Nanobody variants against HypC

Target, the hydrogenase maturation factor HypC from Pseudomonadota: MCLAVPGRILSLTGDDPLRRVGRVDFGGVVKEINLAFTPQARVGDHVLAHVGFAISVIDPAEARAILRQLQDLDGARHTP

Starting nanobody, numbered sequentially along the chain: EVQLVESGGGLVQAGGSLRLSCVASGITLENLPLAWYRQPPGNERDWVATILDEFTNYADSVKGRFTVSRDNAKNTLYLQMNSLEPEDTATYYCWDYYHDIWGQGTLVTVSS

Predicted starting complex, target first:
Amino acid sequence: MCLAVPGRILSLTGDDPLRRVGRVDFGGVVKEINLAFTPQARVGDHVLAHVGFAISVIDPAEARAILRQLQDLDGARHTP
Amino acid sequence: EVQLVESGGGLVQAGGSLRLSCVASGITLENLPLAWYRQPPGNERDWVATILDEFTNYADSVKGRFTVSRDNAKNTLYLQMNSLEPEDTATYYCWDYYHDIWGQGTLVTVSS
Repeated sequence: MCLAVPGRILSLTGDDPLRRVGRVDFGGVVKEINLAFTPQARVGDHVLAHVGFAISVIDPAEARAILRQLQDLDGARHTP
Repeated sequence: EVQLVESGGGLVQAGGSLRLSCVASGITLENLPLAWYRQPPGNERDWVATILDEFTNYADSVKGRFTVSRDNAKNTLYLQMNSLEPEDTATYYCWDYYHDIWGQGTLVTVSS
């Protein structure tokens, strides 16, 4: 089972599609994410990120739904 | 020594199907970020599909027709190509992003 975390692309760098990276905002935490596997992604798009790679481009409603699922999982694991 | 070897290419009529294989040696493909690319004659190499763990992504031009998969027991990456069109004619390459290794390519020719 693998987790993929939604974030929003703030900026892109790299002329080579095989080496393209983006600064992605994960709820206030900005990280550099490899975008080589989502060459269609543009600034402002939401992506799912897994192990430092964007693996798909998603719409905002889908991003919110995934965040809710992640919050539910975190709540279930936090049981005293 | 790490190698990727593609096979399964050939001549097929439009509407037909082919399955490409990319067999790895010297590395284990499990958990690697892997991709299929293609280079049409006289053109630049274009992205086709990616697989990382259980997640897959496809270029719009092949979505719904092509399926990427991995068989970890055989250390092999696959590309199932259905409903082939002449525009799919290209040399197809598998790519291991992490080690930056490409296969030699396998030619797919789709006739009308």

All structures and binding effects described here were inferred by computation, and none was measured.

1. After L52->G in the binder's CDR2, the modelled interface was far less stable than that of the template (the best design so far, here the starting nanobody). The leucine had rested against target H50, V51, F53 and I55, whereas the glycine variant could not be placed reliably on the target. Removing the side chain probably left this largely hydrophobic patch uncovered. The template was kept.

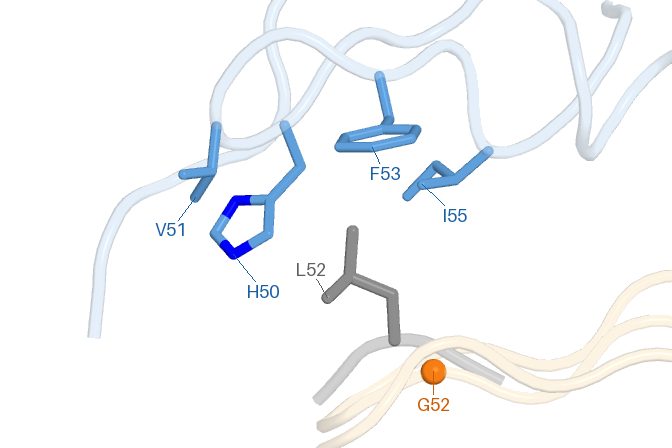
Binder L52->G beside target H50, V51, F53 and I55, with the old side chain in gray, the new residue in orange and target residues in blue. These views use one predicted model apiece and draw its polar contacts as dashes; the text goes by what most predictions agree on, which may be fewer bonds.

2. Relative to the template, T50->M and E54->I together strengthened the predicted association. In CDR2, binder T50 had contacted target F37, and the longer methionine also reached target I55. Binder E54 had only grazed target C2, and I54 had no consistent partner. Elsewhere, binder W47 gained contact with target F37, while binder Y97 lost it and binder N57 lost its hydrogen bond to the F37 backbone. Broader nonpolar coverage may have outweighed these losses, although this variant did not separate the mutations. It became the template.

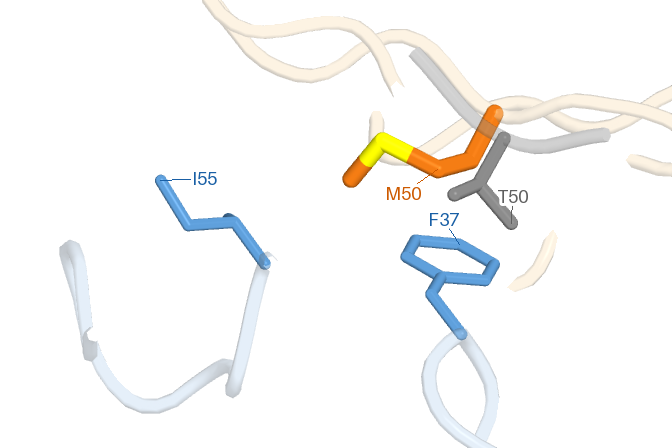
Binder T50->M with target F37 and I55.

3. L52->G, applied to the new template, was logged as far worse in predicted binding. Binder L52 had still covered target H50, V51 and F53, and without its side chain no dependable binding mode emerged. The methionine at binder position 50 apparently could not compensate. L52 stayed.

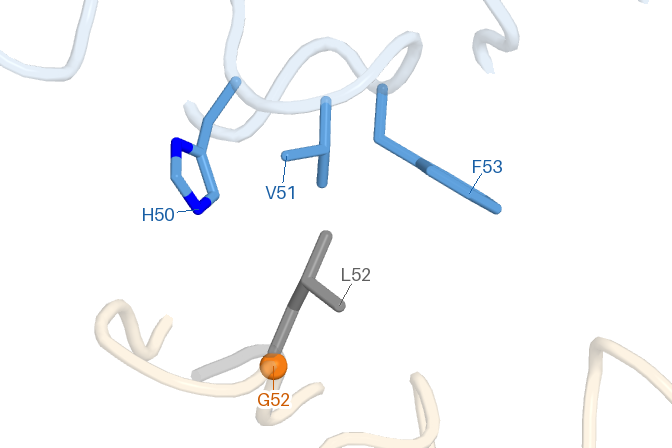
Binder L52->G, overlaid on the earlier design's pose, with target H50, V51 and F53.

4. Predicted binding deteriorated after L52->M. Methionine met target H50, V51 and F53 just as leucine had, but neighboring binder D53 lost its packing against target H50. Hydrophobicity alone therefore seemed insufficient, and the branched, less flexible leucine may have seated the loop better. The mutation was dropped.

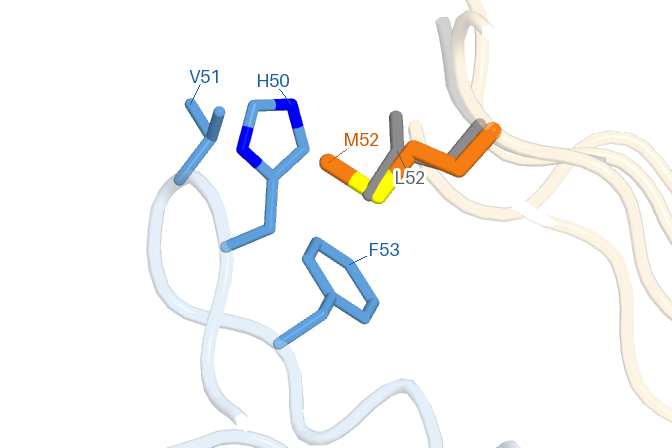
Binder L52->M with target H50, V51 and F53.

5. With the template as reference, computed affinity decreased following F55->W and D100->E. In CDR2, tryptophan preserved the phenylalanine's contacts with target A4, H50 and I55, and in CDR3, glutamate preserved the salt bridge to target R19. However, the aspartate's packing against R19 disappeared, as did that of binder W95 against target F37. Either larger side chain could have disturbed the fit, and neither was carried forward.

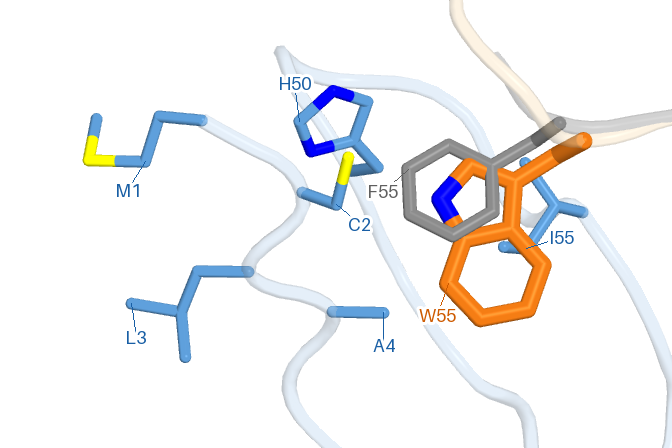
Binder F55->W with target M1, C2, L3, A4, H50 and I55.

6. The interface after F55->N was predicted to be far less stable than the template's. The binder's phenyl ring had lain against target A4, H50 and I55, and with asparagine the model settled on no trustworthy complex. A small polar amide was probably a poor substitute for a broad nonpolar face. F55 was retained.

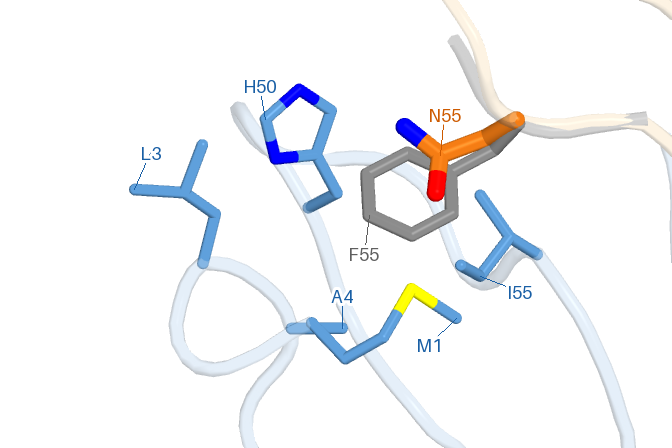
Binder F55->N, superimposed on the earlier design's pose, with target M1, L3, A4, H50 and I55.

7. Compared with the template, F55->K greatly weakened the modelled association. The ring that had covered target A4, H50 and I55 was gone, and the binder's placement became uncertain. Lysine offered a long aliphatic stem, but it lacked a flat face and its charge was presumably costly to bury here. The template did not change.

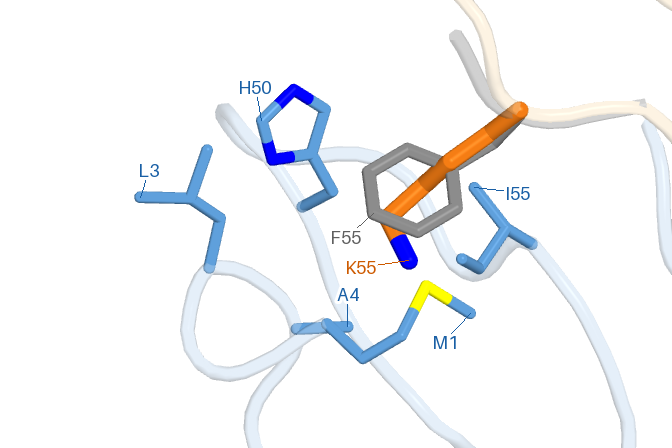
Binder F55->K, overlaid on the earlier design's pose, with target M1, L3, A4, H50 and I55.

8. For N57->D against the template, the prediction read worse. Binder N57, in CDR2, had formed a hydrogen bond to the backbone of target I55, while aspartate only brushed target I55 and S56. The side chains were similar in size, so a likely cause was the loss of the amide's hydrogen donor, which a carboxylate could not replace. N57 stayed.

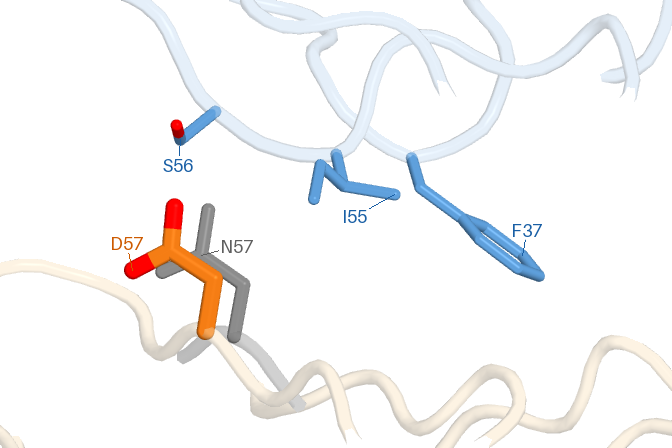
Binder N57->D with target F37, I55 and S56.

9. Modelled binding improved over the template after Y97->A in CDR3. The tyrosine had contacted target R19, N34, A36 and F53, with a hydrogen bond to N34 and a backbone hydrogen bond to R19. Alanine gave up those bonds, kept target F53 and picked up target F37. Its methyl group may have let the loop settle against these aromatic rings more comfortably than the bulky tyrosine had allowed. This variant became the template.

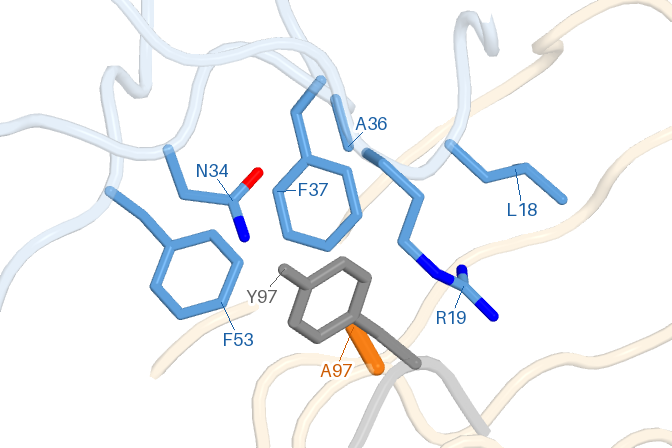
Binder Y97->A with target L18, R19, N34, A36, F37 and F53.

10. Following D53->Q and F55->I, expected affinity fell far below the template's. Binder D53 had touched target C2 and H50 and hydrogen-bonded to the histidine, while binder F55 had covered target C2, A4, H50 and I55. The variant gave no reliable arrangement from which to read new contacts. Losing either the short carboxylate or the aromatic ring could have been responsible, and both mutations were discarded.

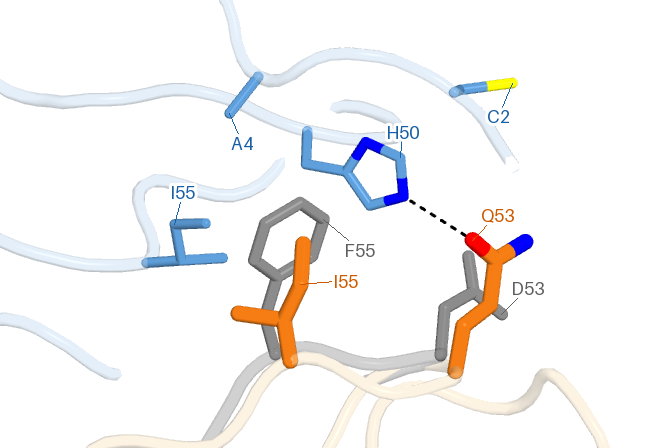
Binder F55->I and D53->Q with target C2, A4, H50 and I55.

11. After Y98->D in CDR3, the modelled interface was plausibly more stable than the template's. The tyrosine had made no persistent contact with the target, and the aspartate only skimmed target F53. These contacts did not explain the gain. The variant was adopted as the template.

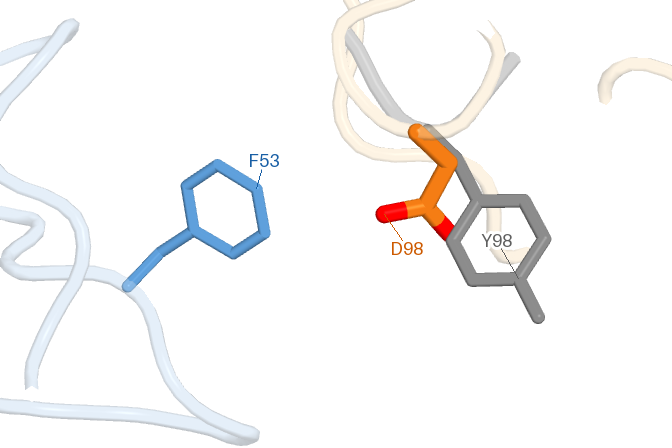
Binder Y98->D with target F53.

12. Relative to the template, N57->W with D100->Q sharply weakened the predicted association. Binder N57 had hydrogen-bonded to the backbone of target I55, and binder D100 had formed a salt bridge with target R19. No credible bound position was found for the variant. Tryptophan may have been too bulky beside the target strand, and neutral glutamine could not supply an ion pair, but their shares in the loss remained unresolved. Neither was kept.

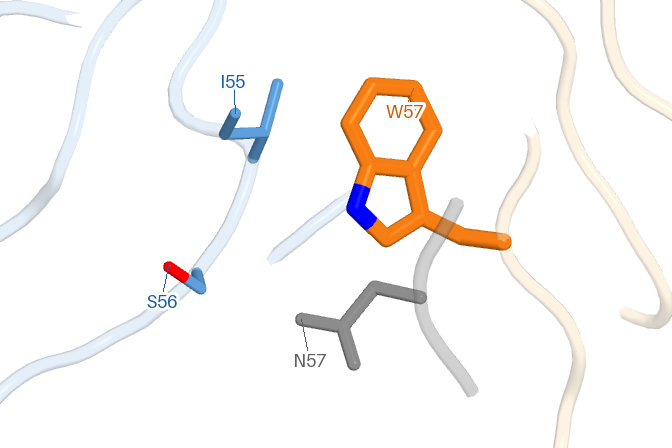
Binder N57->W with target I55 and S56.

13. The reversion M50->T was logged as far worse than the template in computed binding. Threonine still met target F37 but no longer reached target I55, and binder W47 lost its contact with F37. Because binder I54 stayed in place, this variant isolated the value of M50, whose long nonpolar side chain appeared to span target F37 and I55 and help seat W47. Methionine was retained.

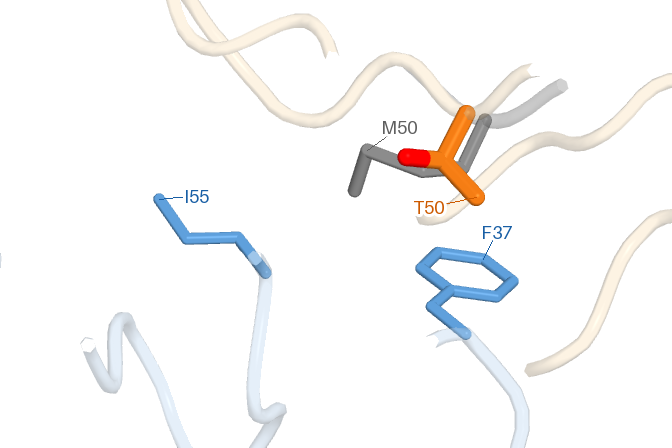
Binder M50->T with target F37 and I55.

14. Predicted binding deteriorated severely after D53->P. In the template, the aspartate had sat against target C2 and H50 and hydrogen-bonded to H50, whereas the proline variant had no well-defined position on the target. Proline's side chain could not make that bond, and its constrained backbone may also have distorted CDR2 between binder L52 and F55. The mutation was set aside.

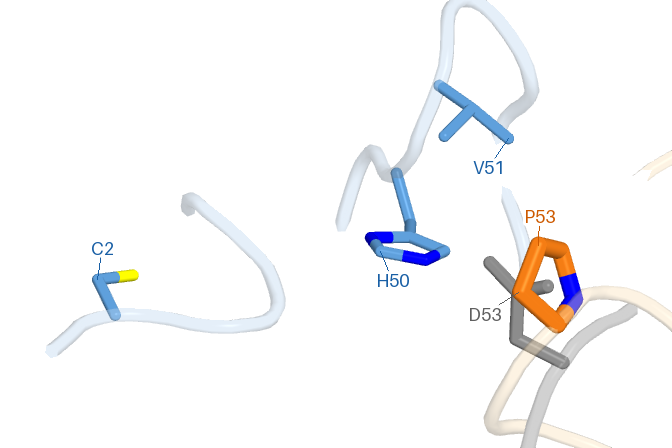
Binder D53->P with target C2, H50 and V51.

15. With the template as reference, computed affinity decreased greatly following F55->L. Leucine maintained contact with target H50 and I55 but lost target C2 and A4, which the phenylalanine had also reached. Although hydrophobic, it seemed to lack the size and flat shape needed to extend to the target's N-terminal segment. F55 stayed.

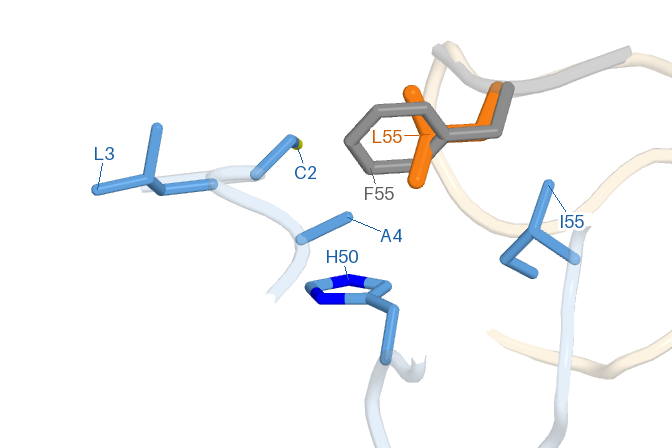
Binder F55->L with target C2, L3, A4, H50 and I55.

16. The interface after D53->E and D100->S was predicted to be less stable than the template's. Binder E53 kept the hydrogen bond and packing with target H50 but lost target C2. Binder S100 found no lasting partner, so the salt bridge to target R19 vanished. Either loss could have contributed, and the template was left as it was.

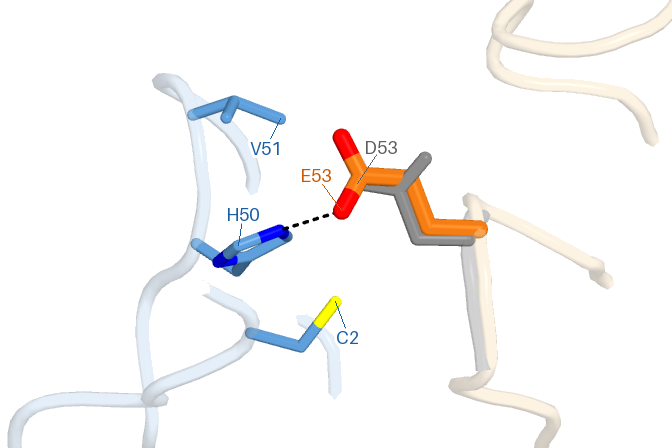
Binder D53->E with target C2, H50 and V51.

The best design overall was variant 11, which carried T50->M, E54->I, Y97->A and Y98->D. It was predicted to bind far better than the starting nanobody, although confidence in its modelled interface was only moderate.

Final sequence: EVQLVESGGGLVQAGGSLRLSCVASGITLENLPLAWYRQPPGNERDWVAMILDIFTNYADSVKGRFTVSRDNAKNTLYLQMNSLEPEDTATYYCWDADHDIWGQGTLVTVSS

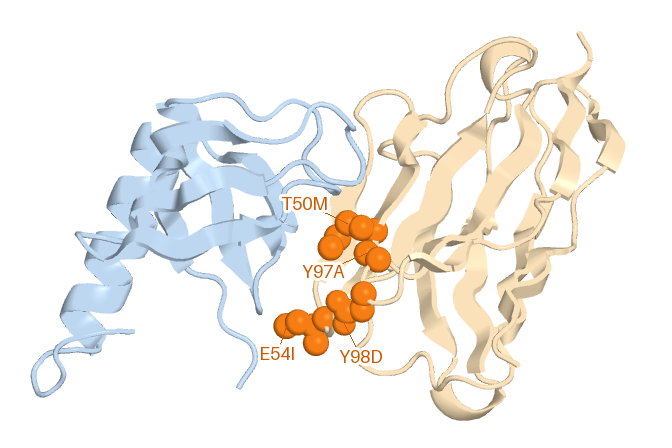
The whole final complex, with the target in pale blue, the binder in pale orange and the side chains that differ from the start as orange spheres.

Taken together, the predictions favored a close nonpolar fit over target F37, H50, V51, F53 and I55, supplied largely by CDR2. The preferred binder residues were a long methionine at 50, a branched leucine at 52 and phenylalanine at 55, with a small alanine at 97 in CDR3. Binder P33, A35, W47 and W95 also surrounded target F37, and binder Y37, W95 and W102 met target L18, but these positions were never varied.

Around that core, the predictions favored short polar side chains on the binder: N57 for the backbone of target I55, D53 for target H50 and D100 for target R19. D100 was only ever changed alongside other residues, so its own importance remained less certain. Binder D98 was preferred to tyrosine without a clear structural reason, and the contribution of I54 was never isolated. The predictions argued against shortening binder positions 50 or 52, placing methionine at 52, proline at 53 or aspartate at 57, and exchanging F55 for a polar, charged or smaller aliphatic side chain.